# Reshaping a nanobody's interface with a PqqD family protein

The target was a PqqD family protein from Altererythrobacter. Its binding site spanned several strands and their loops, with hydrophobic side chains alongside acidic ones.

Target sequence: MNAIIKQQADLIETQVDDELVIVSLVNGEFYSLKDTGLAIWQAIDGTRDEASLISTLASKCGAPEVEIAEDVQTFLSDLELNGFIKSR

Starting nanobody, 113 residues: DVQLQASGGGSVQAGGSLRLSCVASQNILNEYVMGWYRQVPGSQRERVALIFKDHTLYAGSVEGRFTISRDNAKNSIYLQMNNLKPEDSAVYYCRAFPQSSYWGQGTQVTVSS

Predicted starting complex, target first:
């Protein structure tokens, strides 16, 4: 069980209104986060593994885990590929 | 702190073009994300475009019409704005991240219908 951790030293976050933009200092990739993506990003607090994160998000959204799991997993994989997060 | 000076605004008819410039007081283009934001009085600020090295991000409303670019030798970034629309009228600001949110004086763009 490996907690998901934001790589804060390797990224920049900037919020403008309802949008959070994160930028990788490693490869220069950008994400514009609103709604679901922002909720996922905000739920990464350094204490949750993937299963806990999905459970927490499903509870907050009032949705079954099965409905959100694949989207959450895909988003986390993209974040990890671009150096925004790691599993520890 | 890095100081940023935006210029190149003005008045233009719909369908026209403008090129904005932002000059940094220090050589920062390889260390900082830079970009353009815009604001109409009474509204929230909107991200227009960001650039870091060769990577760019555009607001959906300007994609295909605006191009952000940089010139490291001049410590500058640019925004080429084509096919301008009245809804593009705003004060345009440039920023460098991760600096604090300083929204110094911008440059006014006015697009008449």

Numbering runs sequentially along each chain, not by an antibody scheme. At each step, a script made one or two replacements in the parent sequence, meaning the best binder so far. All structures and changes in binding were computed, not measured.

## 1. Positions 52 and 55

Carrying glutamate in place of Phe52 and glutamine in place of His55, the binder was predicted to bind worse than the parent sequence. Both original CDR2 residues lay against target Gly28 and Phe30, with Phe52 also covering target Val23 and Leu25. The variant could not be placed reliably. Putting a charge on this nonpolar patch may have been costly, though neither replacement was tested alone.

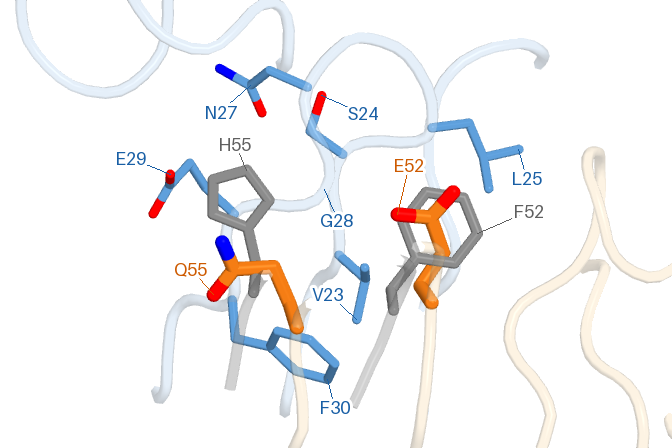
Glutamate and glutamine (orange) in place of Phe52 and His55 (gray), with target residues including Val23, Gly28 and Phe30 (blue). The close-ups each come from a single predicted structure, whose polar contacts are dashed; only those that persist from model to model count as bonds in the text.

## 2. Position 99

When introduced into CDR3, glutamate in place of Gln99 impaired predicted binding. Gln99 had made no consistent contact with the target, and the variant's orientation was uncertain, so the contacts did not explain the loss.

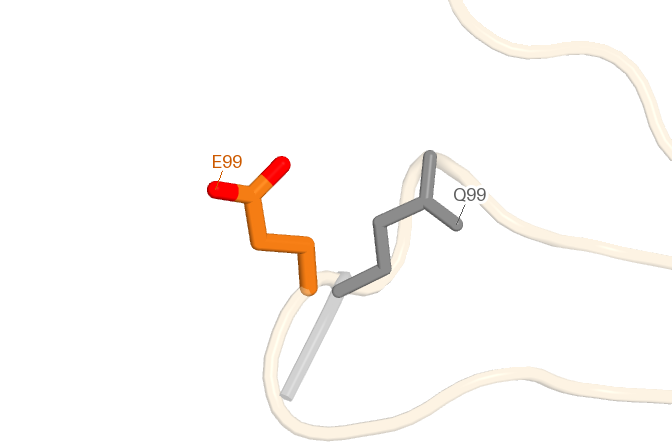
Glutamate in place of Gln99, overlaid on the parent's pose, with no target residue close enough to draw.

## 3. Position 33

Assessed with phenylalanine in place of Val33, the binder underperformed the parent sequence in the prediction. This CDR1 valine had nestled among target Ile12, Val23 and Phe30. No dependable complex emerged with phenylalanine, whose ring, although hydrophobic, may have been too bulky.

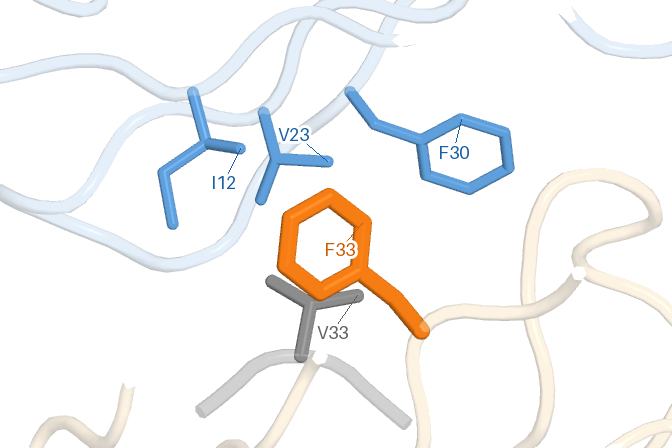
Phenylalanine in place of Val33, with target Ile12, Val23 and Phe30.

## 4. Positions 55 and 97

According to the prediction, glutamine in place of His55 and leucine in place of Phe97 made the binder worse at holding the target. His55 had hydrogen-bonded to the backbone of target Asn27, while Phe97 in CDR3 covered target Ile12 and Thr14. Disturbing either could have mattered, but the new geometry was too uncertain to tell.

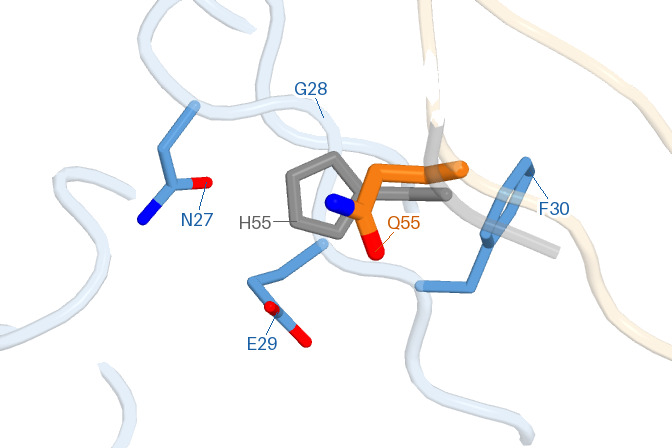
Glutamine in place of His55, with target Asn27 through Phe30.

## 5. Position 57

Our model estimated that isoleucine in place of Leu57 diminished binding. The CDR2 leucine had rested on target Phe30, whereas the variant found no clear binding mode. These side chains are isomers, so shape was the likely issue: isoleucine branches closer to the backbone.

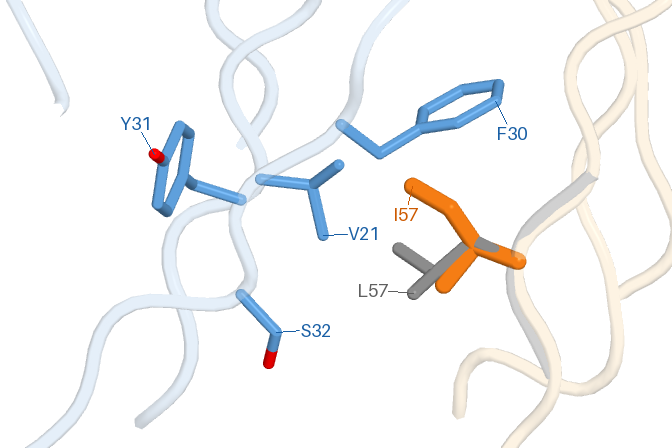
Isoleucine in place of Leu57, overlaid on the parent's pose, with target Val21, Phe30, Tyr31 and Ser32.

## 6. Positions 55 and 56

With tryptophan in place of His55 and glutamate in place of Thr56, the binder was expected to bind worse than the parent sequence. His55 had fitted against target Gly28 and Phe30, while Thr56 only grazed that phenylalanine. The new contacts were unresolved, leaving bulk at 55 and charge at 56 as possible causes.

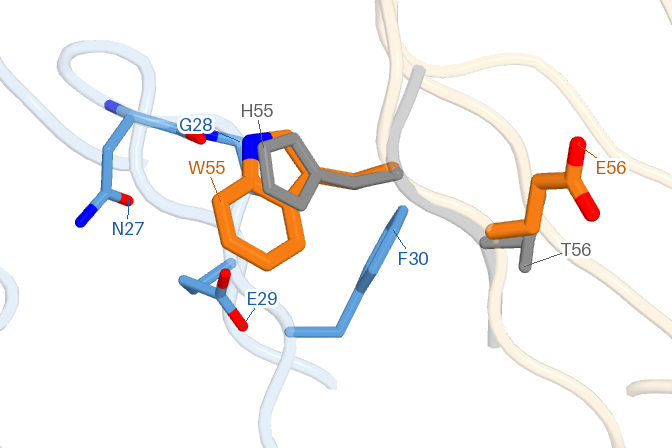
Tryptophan and glutamate in place of His55 and Thr56, overlaid on the parent's pose, with target Asn27 through Phe30.

## 7. Positions 50 and 57

Introduced together, valine in place of Leu50 and arginine in place of Leu57 impaired modelled binding. Both leucines had contacted target Phe30, and Leu50 also reached target Val21. Shortening one and charging the other plausibly spoiled this hydrophobic cover, although the variant gave no trustworthy structure to check.

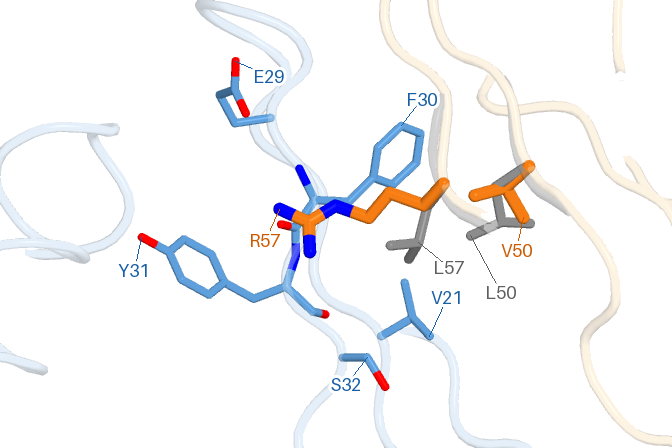
Valine and arginine in place of Leu50 and Leu57, overlaid on the parent's pose, with target Val21 and Phe30.

## 8. Positions 50 and 52

Evaluated with phenylalanine in place of Leu50 and isoleucine in place of Phe52, the binder fell below the parent sequence in predicted binding. The original pair had spanned target Val21, Val23, Leu25, Gly28 and Phe30; the new pair could not be positioned with confidence. Both remained hydrophobic, suggesting that this patch was sensitive to where the bulk sat.

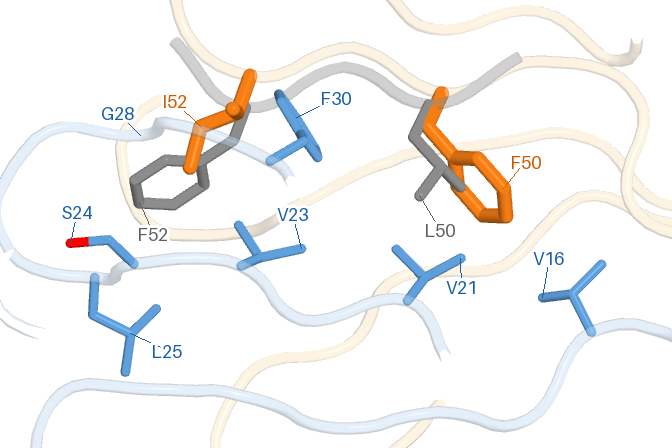
Phenylalanine and isoleucine in place of Leu50 and Phe52, with target Val21, Val23, Leu25 and Phe30.

## 9. Positions 33 and 55

In the prediction, asparagine in place of Val33 and lysine in place of His55 weakened the binder's hold. Asparagine put a polar amide where valine had met target Ile12, Val23 and Phe30, and flexible lysine may have lost histidine's bond to target Asn27. The complex was too poorly defined to confirm either idea. The starting design remained the parent sequence.

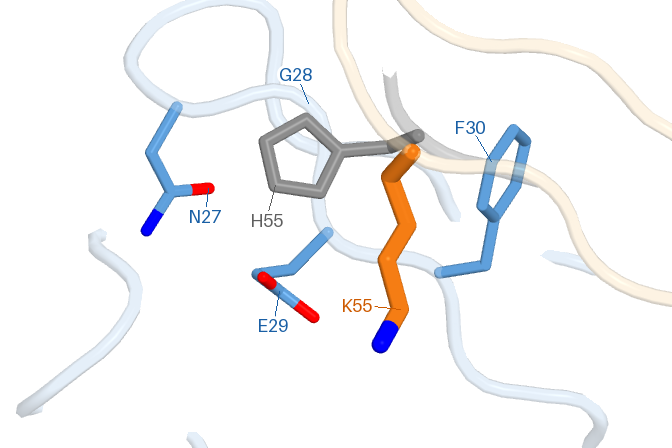
Lysine in place of His55, overlaid on the parent's pose, with target Asn27 through Phe30.

## 10. Position 95

Our model estimated that phenylalanine in place of Arg95 greatly boosted binding. The CDR3 arginine had hydrogen-bonded to target Thr14; phenylalanine instead lay across target Thr14 and Val16. A nonpolar side chain probably suited their methyl groups better than a charge, which is costly to shield from water.

Elsewhere, binder Arg45 gained a salt bridge and packing with target Asp17, and binder Phe97 reached target Glu13. This variant became the parent sequence.

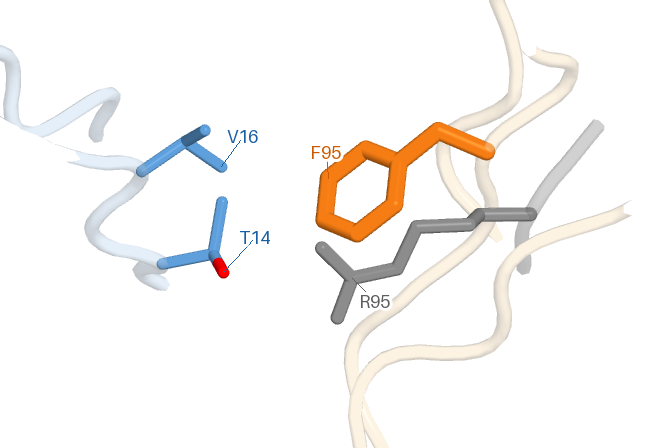
Phenylalanine in place of Arg95, with target Thr14 and Val16.

## 11. Positions 52 and 56

Carrying tyrosine in place of Phe52 and valine in place of Thr56, the binder was predicted to bind better than the parent sequence. Tyrosine kept the ring's contacts with target Val23, Gly28 and Phe30, and valine, like threonine, only brushed target Phe30. These unchanged contacts did not reveal the source of the gain. Both replacements were carried forward.

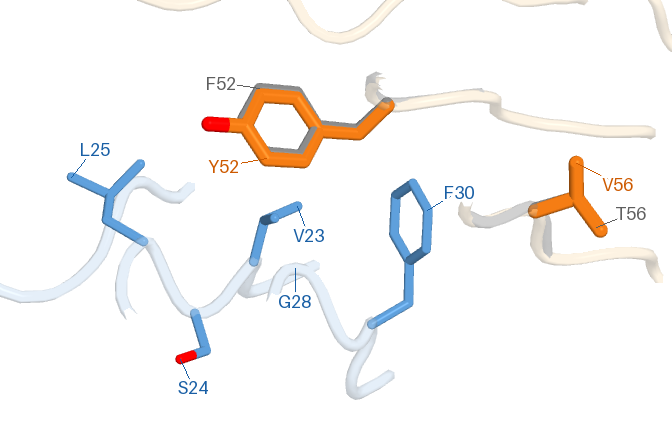
Tyrosine and valine in place of Phe52 and Thr56, with target Val23, Gly28 and Phe30.

## 12. Positions 52 and 55

When introduced together, histidine in place of Tyr52 and asparagine in place of His55 severely impaired predicted binding. The parent's contacts around target Val23, Gly28 and Phe30 gave way to an uncertain arrangement. A smaller, more polar ring at 52 may have covered that patch poorly, though the paired change prevented firm attribution.

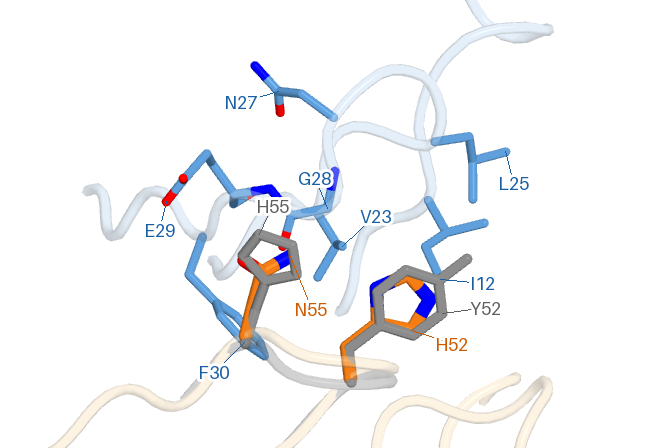
Histidine and asparagine in place of Tyr52 and His55, overlaid on the parent's pose, with target Val23, Asn27, Gly28 and Phe30.

## 13. Position 57

Assessed with isoleucine in place of Leu57, the binder fell far short of the current parent sequence in computed binding. As in step 5, leucine had leaned on target Phe30 and the variant lacked a convincing fit. A loss in both backgrounds strengthened the case for leucine's particular shape.

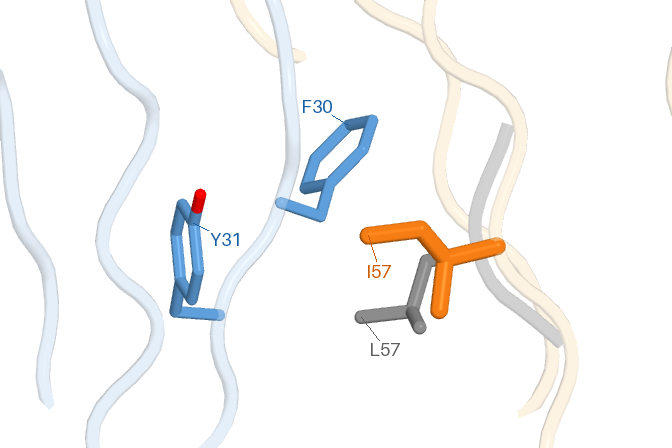
Isoleucine in place of Leu57, overlaid on the parent's pose, with target Phe30 and Tyr31.

## 14. Positions 55 and 98

According to the prediction, asparagine in place of His55 and arginine in place of Pro98 made the binder better at holding the target. Asparagine preserved histidine's contacts and added a hydrogen bond to the backbone of target Gly28. In CDR3, proline had pressed against target Ile12, whereas arginine only skimmed target Ile12 and Leu25.

The compact amide may have suited the target's backbone, though its effect was not isolated. Its presence here also pointed to His52 as the likelier problem in step 12. Both replacements joined the parent sequence.

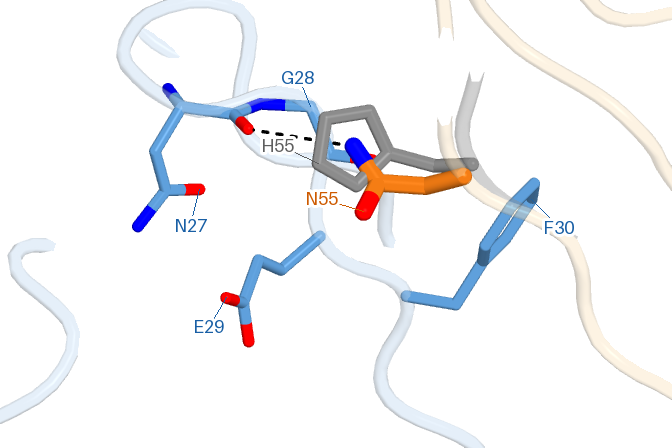
Asparagine in place of His55, with target Asn27 through Phe30.

## 15. Positions 53 and 56

Our model estimated that leucine in place of Lys53 and threonine in place of Val56 left binding about the same. Neither residue at CDR2 position 53 engaged the target consistently, and position 56 stayed at the fringe of target Phe30. This hinted, without proof, that tyrosine had mattered more in step 11. Neither replacement was kept.

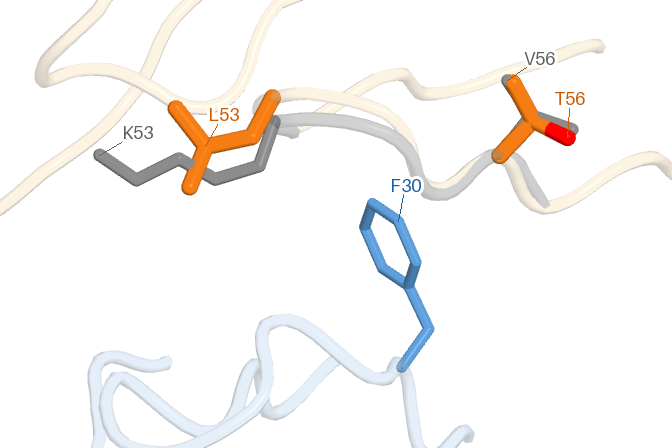
Leucine and threonine in place of Lys53 and Val56, with target Phe30.

## 16. Positions 98 and 101

Carrying serine in place of Arg98 and alanine in place of Ser101, the binder was expected to bind like the parent sequence. Position 98 remained marginal, and alanine lost the serine's hydrogen bond to target Thr14. Neither that bond nor the arginine appeared essential. The parent sequence stayed as it was.

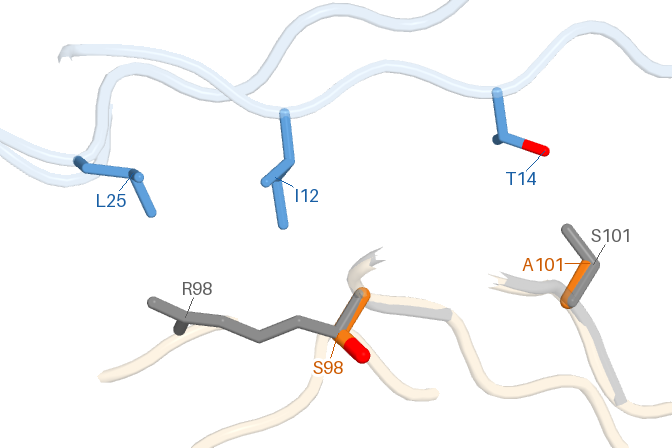
Serine and alanine in place of Arg98 and Ser101, with target Ile12, Thr14 and Leu25.

## 17. Position 30

When introduced into CDR1, aspartate in place of Asn30 had essentially no effect on predicted binding. Neither side chain made lasting contact with the target, which probably explained why the charge was tolerated. The replacement was not retained.

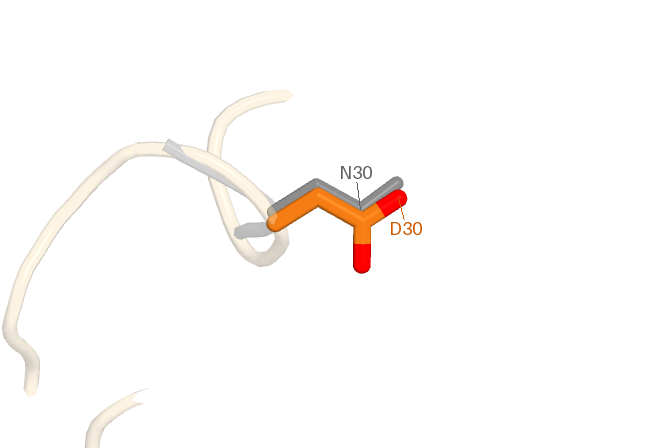
Aspartate in place of Asn30, with no target residue close enough to draw.

## 18. Position 95

Evaluated with methionine in place of Phe95, the binder performed like the parent sequence in the prediction. Methionine kept contact with target Thr14 but not Val16, while binder Val33 and Arg98 settled against target Ile12. This suggested that nonpolar character mattered more here than an aromatic ring. Phenylalanine stayed.

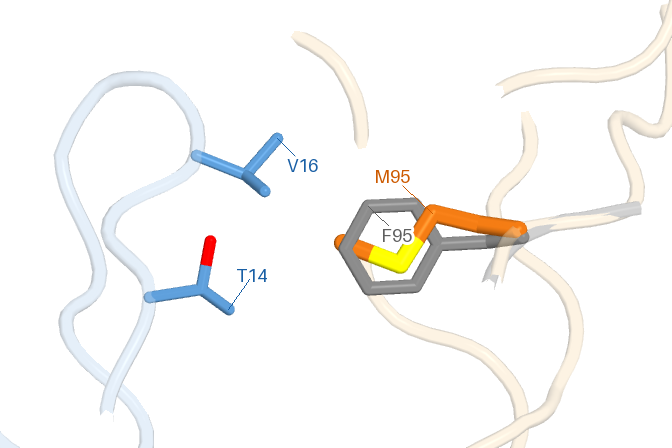
Methionine in place of Phe95, with target Thr14 and Val16.

## 19. Positions 33 and 52

According to the prediction, isoleucine in place of Val33 and phenylalanine in place of Tyr52 made the binder worse at holding the target. Position 33 traded target Phe30 for Ile12, position 52 added target Ile12 and Leu25, and binder Arg98 also closed in on Ile12. Binder Ser101 lost its bond to target Thr14, although step 16 had tolerated that. Extra bulk at 33 or the missing tyrosine hydroxyl may have outweighed the new contacts, and the pair was dropped.

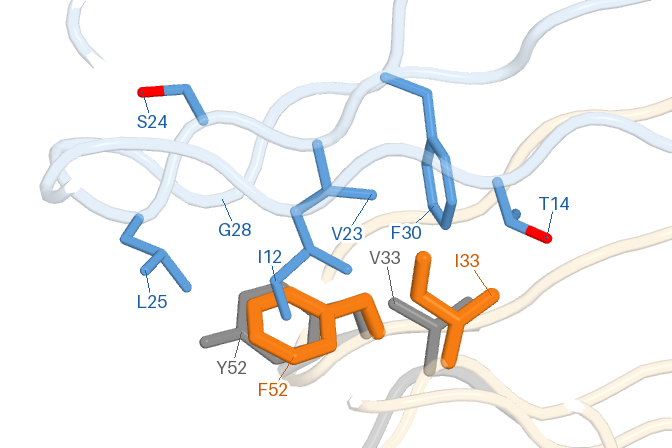
Isoleucine and phenylalanine in place of Val33 and Tyr52, with target Ile12, Val23, Leu25 and Phe30.

## The final design and what the target wants

The best design came from step 14 and was predicted to bind far better than the start. It carried five replacements: Tyr52, Asn55, Val56, Phe95 and Arg98.

Final sequence: DVQLQASGGGSVQAGGSLRLSCVASQNILNEYVMGWYRQVPGSQRERVALIYKDNVLYAGSVEGRFTISRDNAKNSIYLQMNNLKPEDSAVYYCFAFRQSSYWGQGTQVTVSS

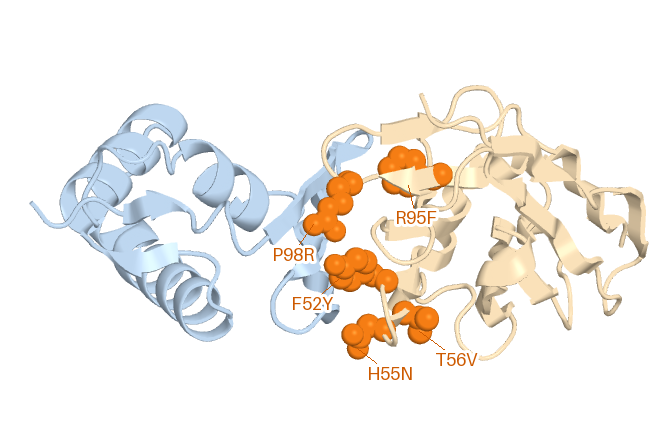
The final complex, with the target pale blue, the binder pale orange and side chains differing from the start as orange spheres.

The predictions favored a nonpolar residue, phenylalanine or methionine, at binder position 95 over target Thr14, with binder Phe97 covering target Ile12 through Thr14. Around target Phe30, they favored valine at binder position 33, leucines at 50 and 57, tyrosine at 52 and a backbone-bonding asparagine at 55, though the last two were only tested in pairs.

Framework residues, never varied, completed the modelled interface. Binder Tyr37 and Trp103 met target Val16, binder Gln44 met target Asp17 and Asp18, and binder Arg45 and Arg47 formed salt bridges with target Asp17 and Glu19, respectively.

Binder positions 30, 53, 56, 98 and 101 tolerated some change. The predictions argued against arginine at 95, phenylalanine at 33, isoleucine at 57 and glutamate at 99, and, less directly, against giving up the large aromatic ring at 52.